The starting design is a 72-residue minibinder against protein-L-isoaspartate O-methyltransferase from Bacteroidales. Every structure and effect on binding described here is computed rather than measured.

Target sequence: MIDTALHQGRRRKMVKGLAAKDTYNERVIGAMSVVPRHAFVSAGLDSMAYEEKPLAIACGQTISQPSTVALQSHLLGDIRGKKVLEIGTGCGYQTAVLLQMGADVYTIERHKELCTVANGNLKRCGYGNAHLFLGDGHKGLPQFAPFDSIIVTCCANGIPQALTSQLAVGGRMALPVERGKGVQMMVLVTRISESEYRQEDIGLCSFVPMLEGVVK

Starting binder: MLIGVVYKTSPEKNRKLIKYARLLEAGKFNERQKEIWAELLKLVFKSSDWDDLPPENKKRIDELFEELEKAA

A model of the two together, with the target as the first chain:
Amino acid sequence: MIDTALHQGRRRKMVKGLAAKDTYNERVIGAMSVVPRHAFVSAGLDSMAYEEKPLAIACGQTISQPSTVALQSHLLGDIRGKKVLEIGTGCGYQTAVLLQMGADVYTIERHKELCTVANGNLKRCGYGNAHLFLGDGHKGLPQFAPFDSIIVTCCANGIPQALTSQLAVGGRMALPVERGKGVQMMVLVTRISESEYRQEDIGLCSFVPMLEGVVK
Amino acid sequence: MLIGVVYKTSPEKNRKLIKYARLLEAGKFNERQKEIWAELLKLVFKSSDWDDLPPENKKRIDELFEELEKAA
């Protein structure tokens, strides 16, 4: 993996812009200053990797814009040493940020092609300790539950009970939820007790749909 | 509309957008309301940060919400 002075300069500028918002905890800012985002984008998009924009990746999927990655990471709280489930591995960038923050990350991708891409990207960047699975995101990974936090990077029609049941008491889940035709909300779910959950609307968002099944 | 974005908007605007999105999904919009809704979404999602929208666009968004209510 190549990380030039130009890449490093662009990454510092991206992080400076994120830090200026005074919104994201310093562990998120610190992780994003280290993770080489350009190594997770398509070859033709290297020069745009650090701009405040989402970028297309394979399988009709998207790498979220830097501020969205920062917000979702921030919403999970202190994940150092914690077990985190990610739904929608994509290219692996969000996965790498969570790993750099010190989390033990389990991640599910429904597209086999993206699993191959993400695995290669993660290993080349020194994040080969991710636990990557091909699977249906609606099901989570019950064999590894409970998770201290869950992050979802695709839009659900409602809050999936299978995922909330895999969340540890005191844990947090950040996910986009459909709130009517054409309107999605980033929602933060906190598991208060075995049977009680709290929801907080964070902000409007636009994510790819969470689809059932696996694409081989 | 850009994919992989969270938009910085107000809770009041969020509640209104959700209200009308649900009415649209339930088949409760007439043709005029569908036209207003399309323009409204284009303006609301023009920037990921509400504070970056031109004041004219913010004012137009408020007018479109009022038009939606009256068109019912």
């Amino acid at each position: 993996m190549i990380d030039t002075a130009l890449h490093q300069g662009r990454r510092r500028k991206m992080v400076k812009g994120l830090a200026a918002k005074d919104t994201y905890n310093e562990r998120v800012i610190g992780a994003m200053s280290v993770v080489p985002r350009h190594a997770f984008v398509s070859a033709g998009l290297d020069s745009m990797a650090y701009e405040e924009k989402p970028l297309a990746i394979a399988c009709g999927q998207t790498i979220s814009q830097p501020s969205t990655v920062a917000l979702q990471s921030h919403l999970l709280g202190d994940i150092r040493g914690k077990k985190v489930l990610e739904i929608g591995t994509g290219c692996g960038y969000q996965t790498a940020v969570l790993l750099q923050m010190g989390a033990d990350v389990y991640t599910i991708e429904r597209h086999k092609e993206l699993c191959t891409v993400a695995n290669g990207n993660l290993k080349r960047c020194g994040y080969g300790n991710a636990h990557l699975f091909l699977g249906d995101g609606h099901k989570g990974l019950p064999q590894f539950a409970p998770f201290d936090s869950i992050i979802v990077t695709c839009c659900a029609n409602g809050i999936p009970q299978a995922l909330t049941s895999q969340l540890a008491v005191g844990g947090r889940m950040a996910l986009p939820v459909e709130r009517g035709k054409g309107v999605q909300m980033m929602v933060l779910v906190t598991r208060i007790s075995e049977s009680e959950y709290r929801q907080e609307d964070i902000g409007l968002c636009s994510f790819v749909p969470m689809l059932e099944g696996v694409v081989k | 509309m850009l994919i992989g974005v969270v938009y910085k908007t107000s809770p009041e605007k969020n509640r209104k957008l959700i209200k009308y999105a649900r009415l649209l999904e339930a088949g409760k919009f007439n043709e005029r309301q569908k036209e207003i809704w399309a323009e409204l979404l284009k303006l609301v999602f023009k920037s990921s940060d509400w504070d970056d929208l031109p004041p004219e666009n913010k004012k137009r968004i408020d007018e479109l919400f009022e038009e939606l209510e009256k068109a019912a």

The binder lays a short strand beside the target's strand at Leu204 to Ser206, pairing with it through backbone hydrogen bonds from binder Gly4, Val5 and Tyr7. Binder Val6 nestles among target Thr68, Leu71, Met186, Cys205 and Phe207. The binder's first helix runs past target Leu204, Met185 and Arg179, its second touches target Val183 and Leu204, and its Asp49 forms a salt bridge with target Lys21.

## Variant 1: I18D

I18D, in the first helix, is predicted to weaken binding greatly. Binder Ile18 rests against target Arg179. Aspartate might seem a natural partner for arginine, but the variant has no reliable pose. Losing nonpolar surface may cost more than the charge offers.

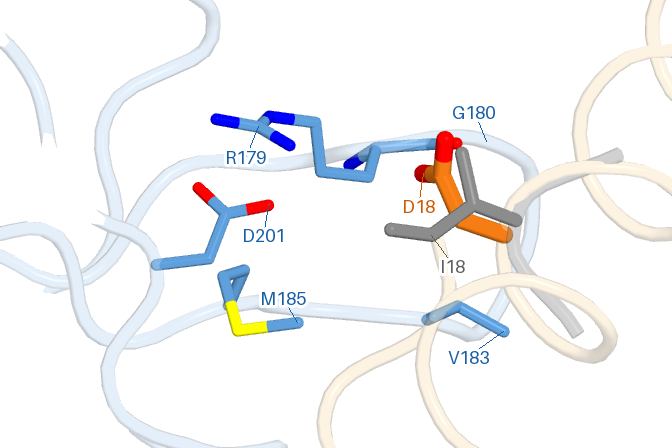
I18D overlaid on the earlier pose, with the old side chain gray, the new one orange and target residues including Arg179 and Met185 blue. Here and below, any dashes link polar atoms that lie close in one sampled model; the text goes by what most predictions agree on, which may be fewer bonds.

## Variant 2: G4L

With G4L, predicted affinity falls sharply. The backbone of binder Gly4 hydrogen-bonds to target Gln65, Thr68 and Ser206, whereas the leucine variant cannot be placed with confidence. A strand held this close probably leaves little room for a side chain.

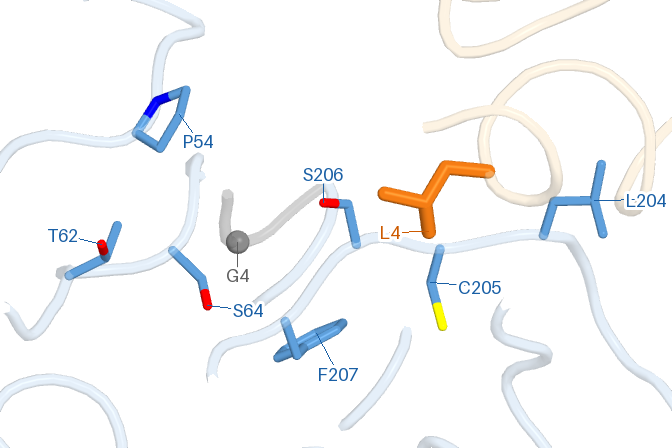
G4L overlaid on the earlier pose, near target Pro54, Thr62 and Phe207.

## Variant 3: Y7E/W37I

Y7E/W37I is predicted to destabilize the complex severely. Binder Tyr7, just past the strand, lies against target Leu204 and Cys205, while Trp37 in the binder's second helix covers target Val183. Without the two aromatic side chains no dependable pose emerges, and either mutation could be responsible.

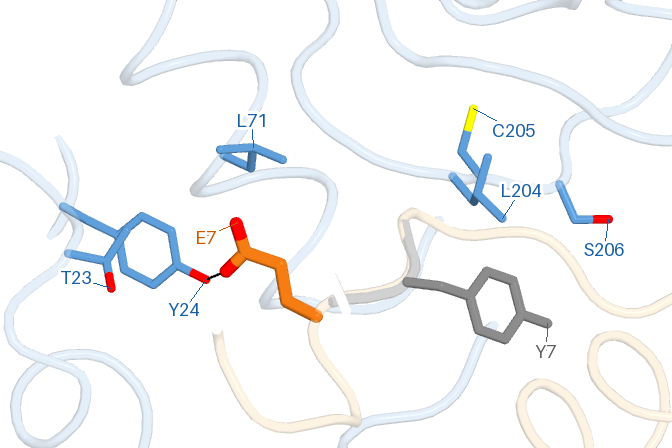
Y7E beside target Leu204, Cys205 and Ser206.

## Variant 4: G4T/W37H

Predicted affinity is far lower for G4T/W37H. Threonine puts a branched side chain on the binder's closely paired strand, and histidine shrinks the ring that meets target Val183. The binder's placement becomes uncertain. Crowding at position 4 would agree with G4L, though W37H may contribute.

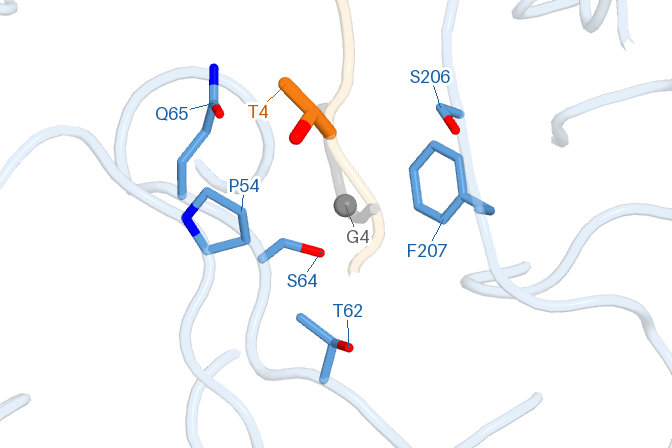
G4T among target Thr62, Gln65 and Ser206.

## Variant 5: G4S/Y7N

G4S/Y7N is predicted to weaken binding. Both binder positions pair with the target's strand, and the variant has no trustworthy pose. Even serine may be too large at position 4, but its effect cannot be separated from losing the tyrosine ring beside target Leu204.

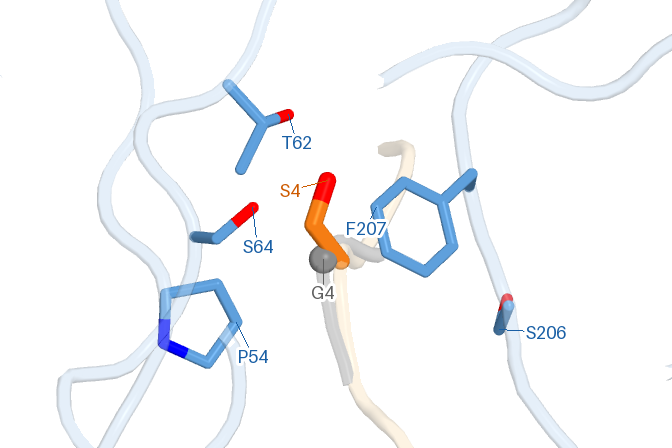
G4S near target Ser64, Ser206 and Phe207.

## Variant 6: T9S

The loop mutation T9S is predicted to destabilize the complex greatly. Binder Thr9 only grazes target Leu204, yet removing its methyl group leaves no convincing pose. The contacts do not explain this result.

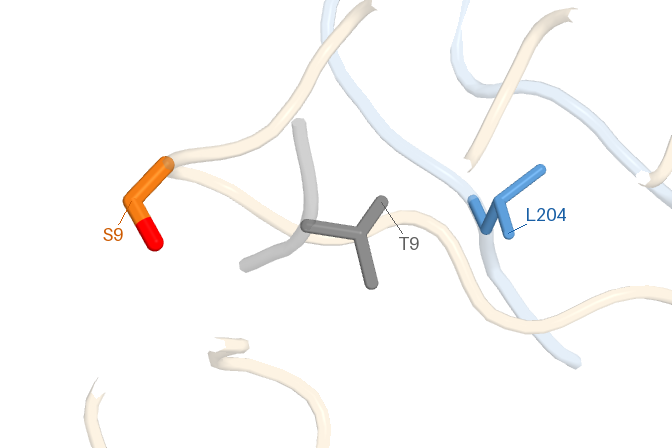
T9S overlaid on the earlier pose, beside target Leu204.

## Variant 7: V5N

Predicted affinity falls steeply with V5N. Binder Val5 sits against target Pro54 and Gln65 while its backbone pairs with target Ser206. With asparagine, the binder finds no clear position. Valine is nonpolar and favors extended strands, and both properties plausibly matter here.

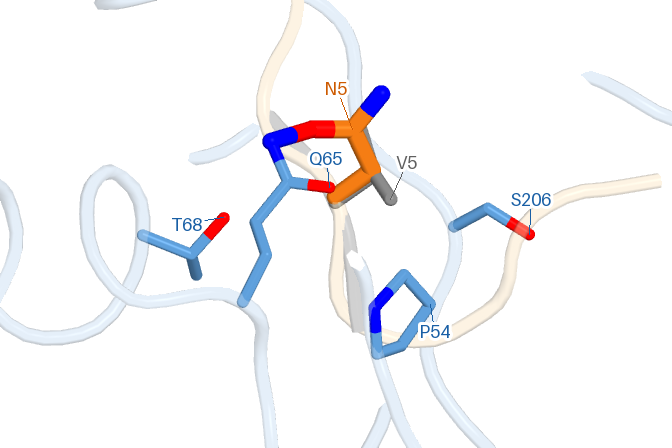
V5N with target Pro54, Gln65 and Ser206.

## Variant 8: E25Y

E25Y, in the first helix, is predicted to weaken binding severely. Binder Glu25 only brushes target Gly180 and Lys181, and the tyrosine variant cannot be positioned reliably. A bulky ring may fit poorly beside this target loop, though such light contacts offer little evidence.

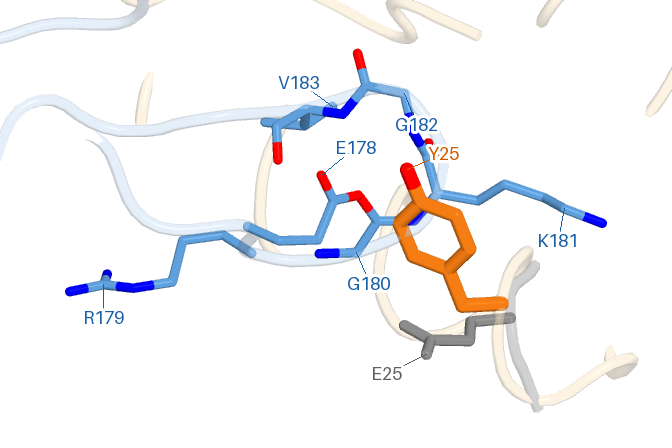
E25Y overlaid on the earlier pose, along target Glu178 to Val183.

## Variant 9: G4V

For G4V, predicted affinity is much lower. The close backbone pairing of binder Gly4 with target Gln65 and Ser206 gives way to an uncertain pose. Like leucine, valine does this unaided, supporting the inference that the site has room only for glycine.

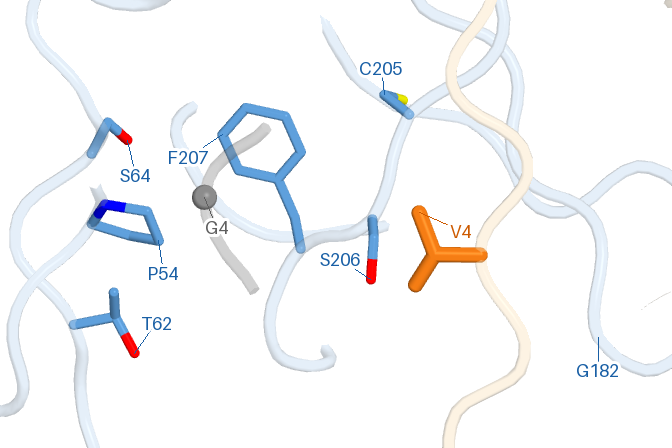
G4V overlaid on the earlier pose, near target Thr62, Ser206 and Phe207.

## Variant 10: V5N/N14I

V5N/N14I is predicted to destabilize the complex markedly. Asn14, in the binder's first helix, touches target Met185 and Leu204, nonpolar neighbors that might suit isoleucine. No reliable pose results, but V5N alone behaves the same way, so little can be learned about N14I.

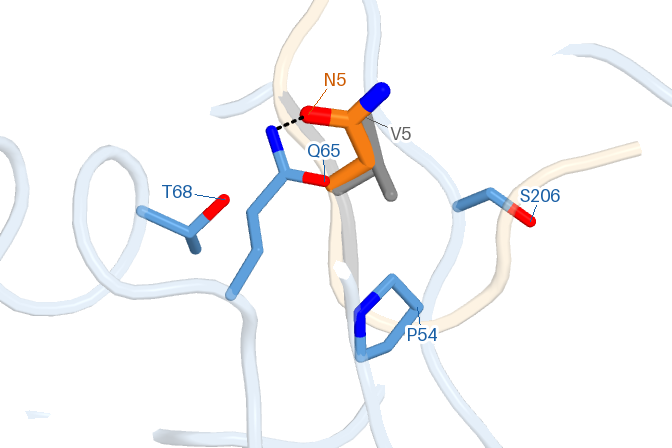
V5N near target Pro54, Gln65 and Thr68.

## Variant 11: I3T

I3T is predicted to strengthen binding. Binder Ile3, just before the strand, contacts target Thr62, Ser206, Phe207 and Val208. Threonine keeps the last three contacts and hydrogen-bonds to target Thr62, so it appears to preserve the branched shape while satisfying a polar neighbor. Binder Ala21 also gains a backbone hydrogen bond with target Lys181. This becomes the best design so far, and I3T is carried forward.

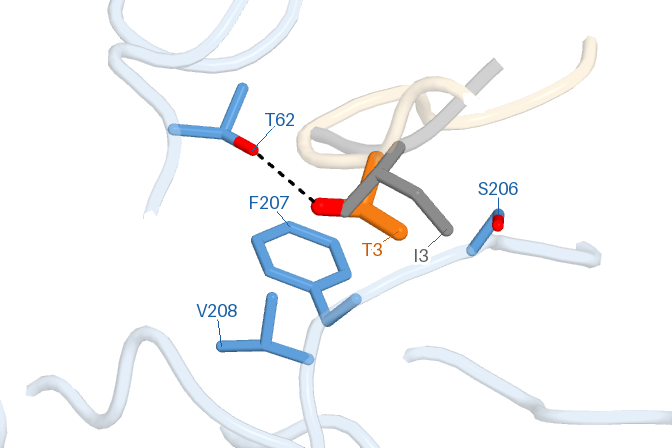
I3T with target Thr62, Ser206, Phe207 and Val208.

## Variant 12: E25R

E25R leaves predicted affinity about unchanged. In the best design so far, binder Glu25 hydrogen-bonds to the backbone of target Lys181. Arginine instead forms a salt bridge with target Glu178 and leans on target Gly180. The exchange seems even, and the mutation is not kept.

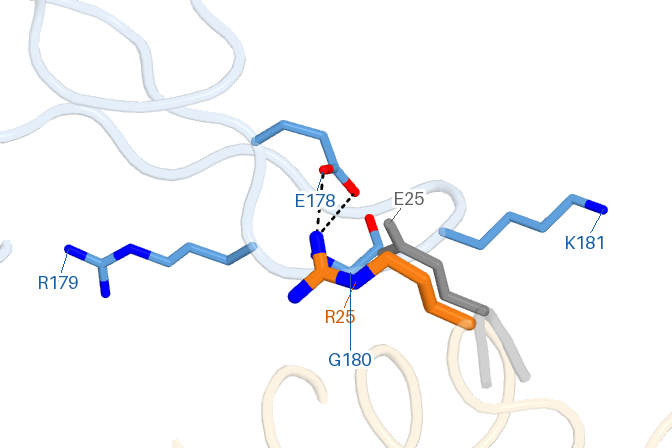
E25R beside target Glu178, Gly180 and Lys181.

## Variant 13: N14H/E25R

Predicted affinity falls with N14H/E25R. Binder position 14 trades packing against target Met185 and Leu204 for contact with target Ile202 and a hydrogen bond to the backbone of target Asp201. Binder Arg25 bonds to the target backbone at Glu178 rather than Lys181. Elsewhere, some contacts form while binder Thr3, Val6 and Ile18 lose packing. Since E25R alone is neutral, histidine is the likelier cause, perhaps by shifting the binder.

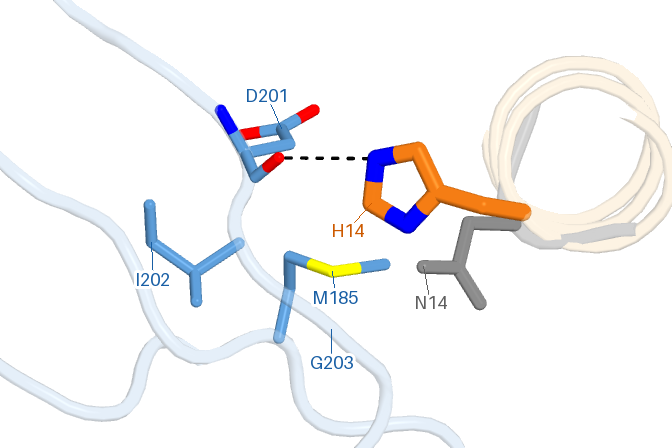
N14H near target Met185, Asp201 and Ile202, with the old binder overlaid on the new pose.

## Variant 14: A21E

A21E, in the first helix, is predicted to stabilize the complex greatly. Binder Ala21 touches target Gly180 and Val183 and shares a backbone hydrogen bond with target Lys181. Glutamate instead lies along target Arg179 and Met185 and forms a salt bridge with that arginine, apparently outweighing the like charge of nearby target Asp201.

Binder Arg22 also no longer sits close to target Arg179, which may relieve repulsion. Binder Tyr7 and Asn14 gain hydrogen bonds to target Ser206 and the Ile202 backbone, respectively, although some helix packing is lost. A21E joins I3T in the best design so far.

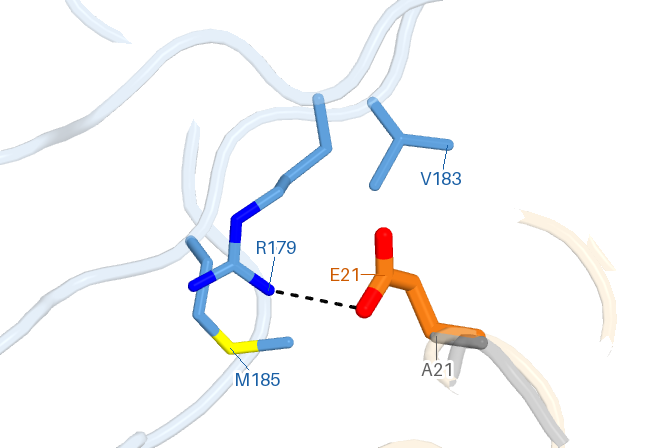
A21E near target Arg179, Val183 and Met185, with the old binder overlaid on the new pose.

## Variant 15: V5H/Y7F

Predicted affinity is lower for V5H/Y7F. Both binder positions keep their backbone pairing, but His5 loses valine's contact with target Pro54. Binder Phe7 lacks tyrosine's hydrogen bond to target Ser206 and its packing along target Leu204 to Ser206. Binder Thr3 also loses its bond to target Thr62. Side-chain fit therefore seems to matter beyond strand pairing, though neither mutation is isolated.

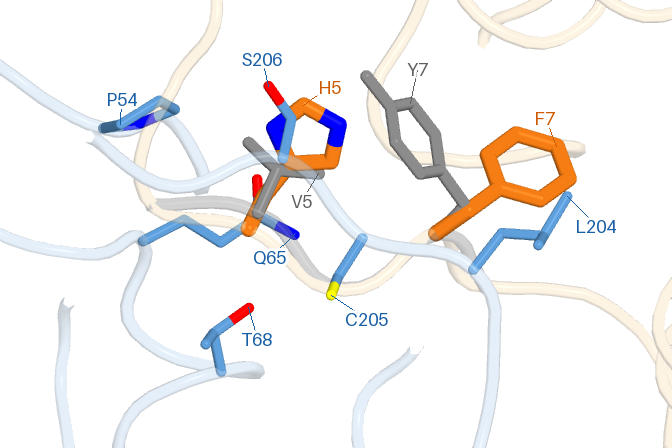
V5H/Y7F with target Pro54, Gln65, Leu204 and Ser206.

## Variant 16: E25W/L41M

E25W/L41M is predicted to weaken binding drastically. Binder Glu25 now forms a salt bridge with target Arg179, while Leu41 in the binder's second helix scarcely reaches target Val183 and Leu204. The variant has no dependable pose. A poorly tolerated ring at position 25 would echo E25Y, but L41M may share the blame.

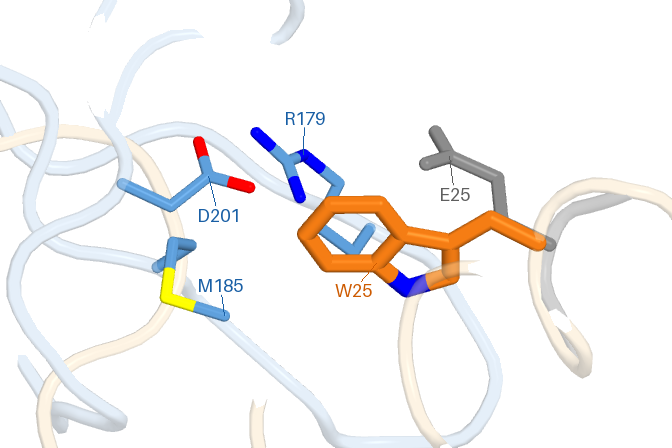
E25W overlaid on the earlier pose, near target Arg179, Met185 and Asp201.

## Variant 17: K8Q/W50F

Predicted affinity rises with the loop mutations K8Q/W50F. Binder Lys8 only skims target Lys21, Tyr24 and Ser67, whereas Gln8 hydrogen-bonds to that serine. Binder position 50 makes no lasting target contact before or after, and binder Thr3 loses its packing against target Ser206. The new bond and the removal of positive charge near target Lys21 are plausible explanations, but neither mutation is tested alone. Both are carried forward.

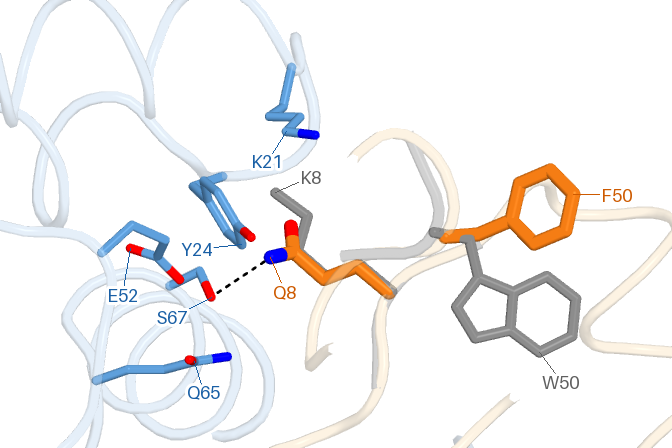
K8Q/W50F with target Lys21, Tyr24 and Ser67.

## Variant 18: K34E

With K34E, in the second helix, predicted affinity stays roughly level. Binder Lys34 has no persistent target contact, and glutamate only just reaches target Lys181, probably too loosely for the opposite charges to help. The mutation is not kept.

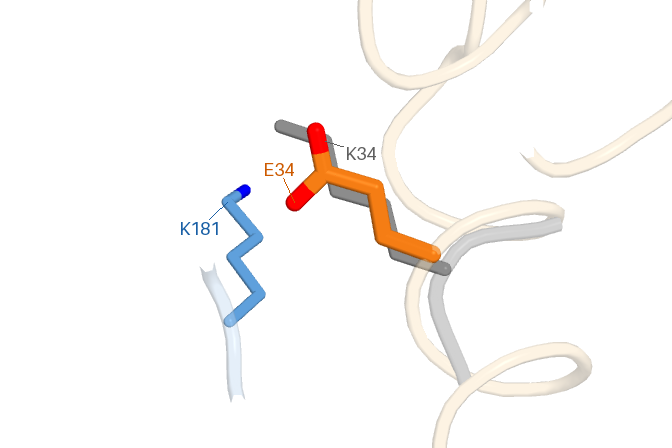
K34E beside target Lys181.

## The resulting design

The best design overall carries I3T/K8Q/A21E/W50F, and its predicted affinity is far higher than that of the starting design.

Final binder: MLTGVVYQTSPEKNRKLIKYERLLEAGKFNERQKEIWAELLKLVFKSSDFDDLPPENKKRIDELFEELEKAA

Its confidently modelled interface retains the strand pairing. Binder Glu21 and Glu25 both form salt bridges with target Arg179, binder Arg22 pairs with target Asp201, and binder Ile18 now rests on target Met185 and Asp201.

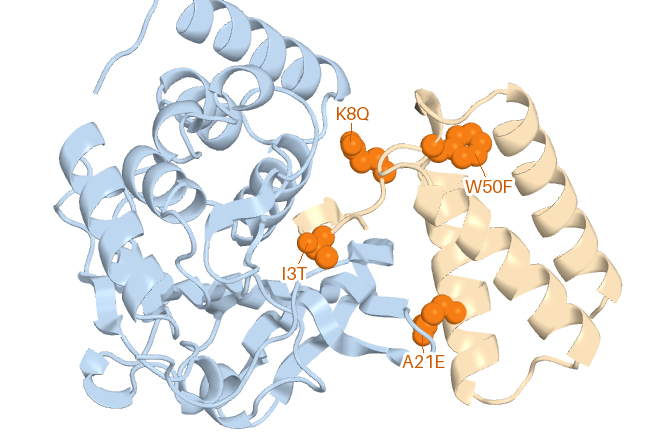
The final complex, with the target pale blue, the binder pale orange and the I3T/K8Q/A21E/W50F side chains as orange spheres.

## What this target wants

The predictions favor a binder strand paired closely with target Leu204 to Ser206. Along it, they prefer glycine at position 4, valine at 5 against target Pro54, and tyrosine at 7. Binder Val6 occupies a largely nonpolar patch, although no variant tests it. At the flanks, the favored design offers neutral hydrogen-bonding groups: threonine at 3 for target Thr62 and, less certainly, glutamine at 8 for target Ser67.

On the binder's first helix, the predictions favor complementary charges, above all glutamate at 21 facing target Arg179, accompanied by glutamate at 25 and by arginine at 22 facing target Asp201. They disfavor any added side chain at binder position 4, polar replacements at 5, serine at 9, aspartate at 18, aromatic rings at 25 and probably histidine at 14.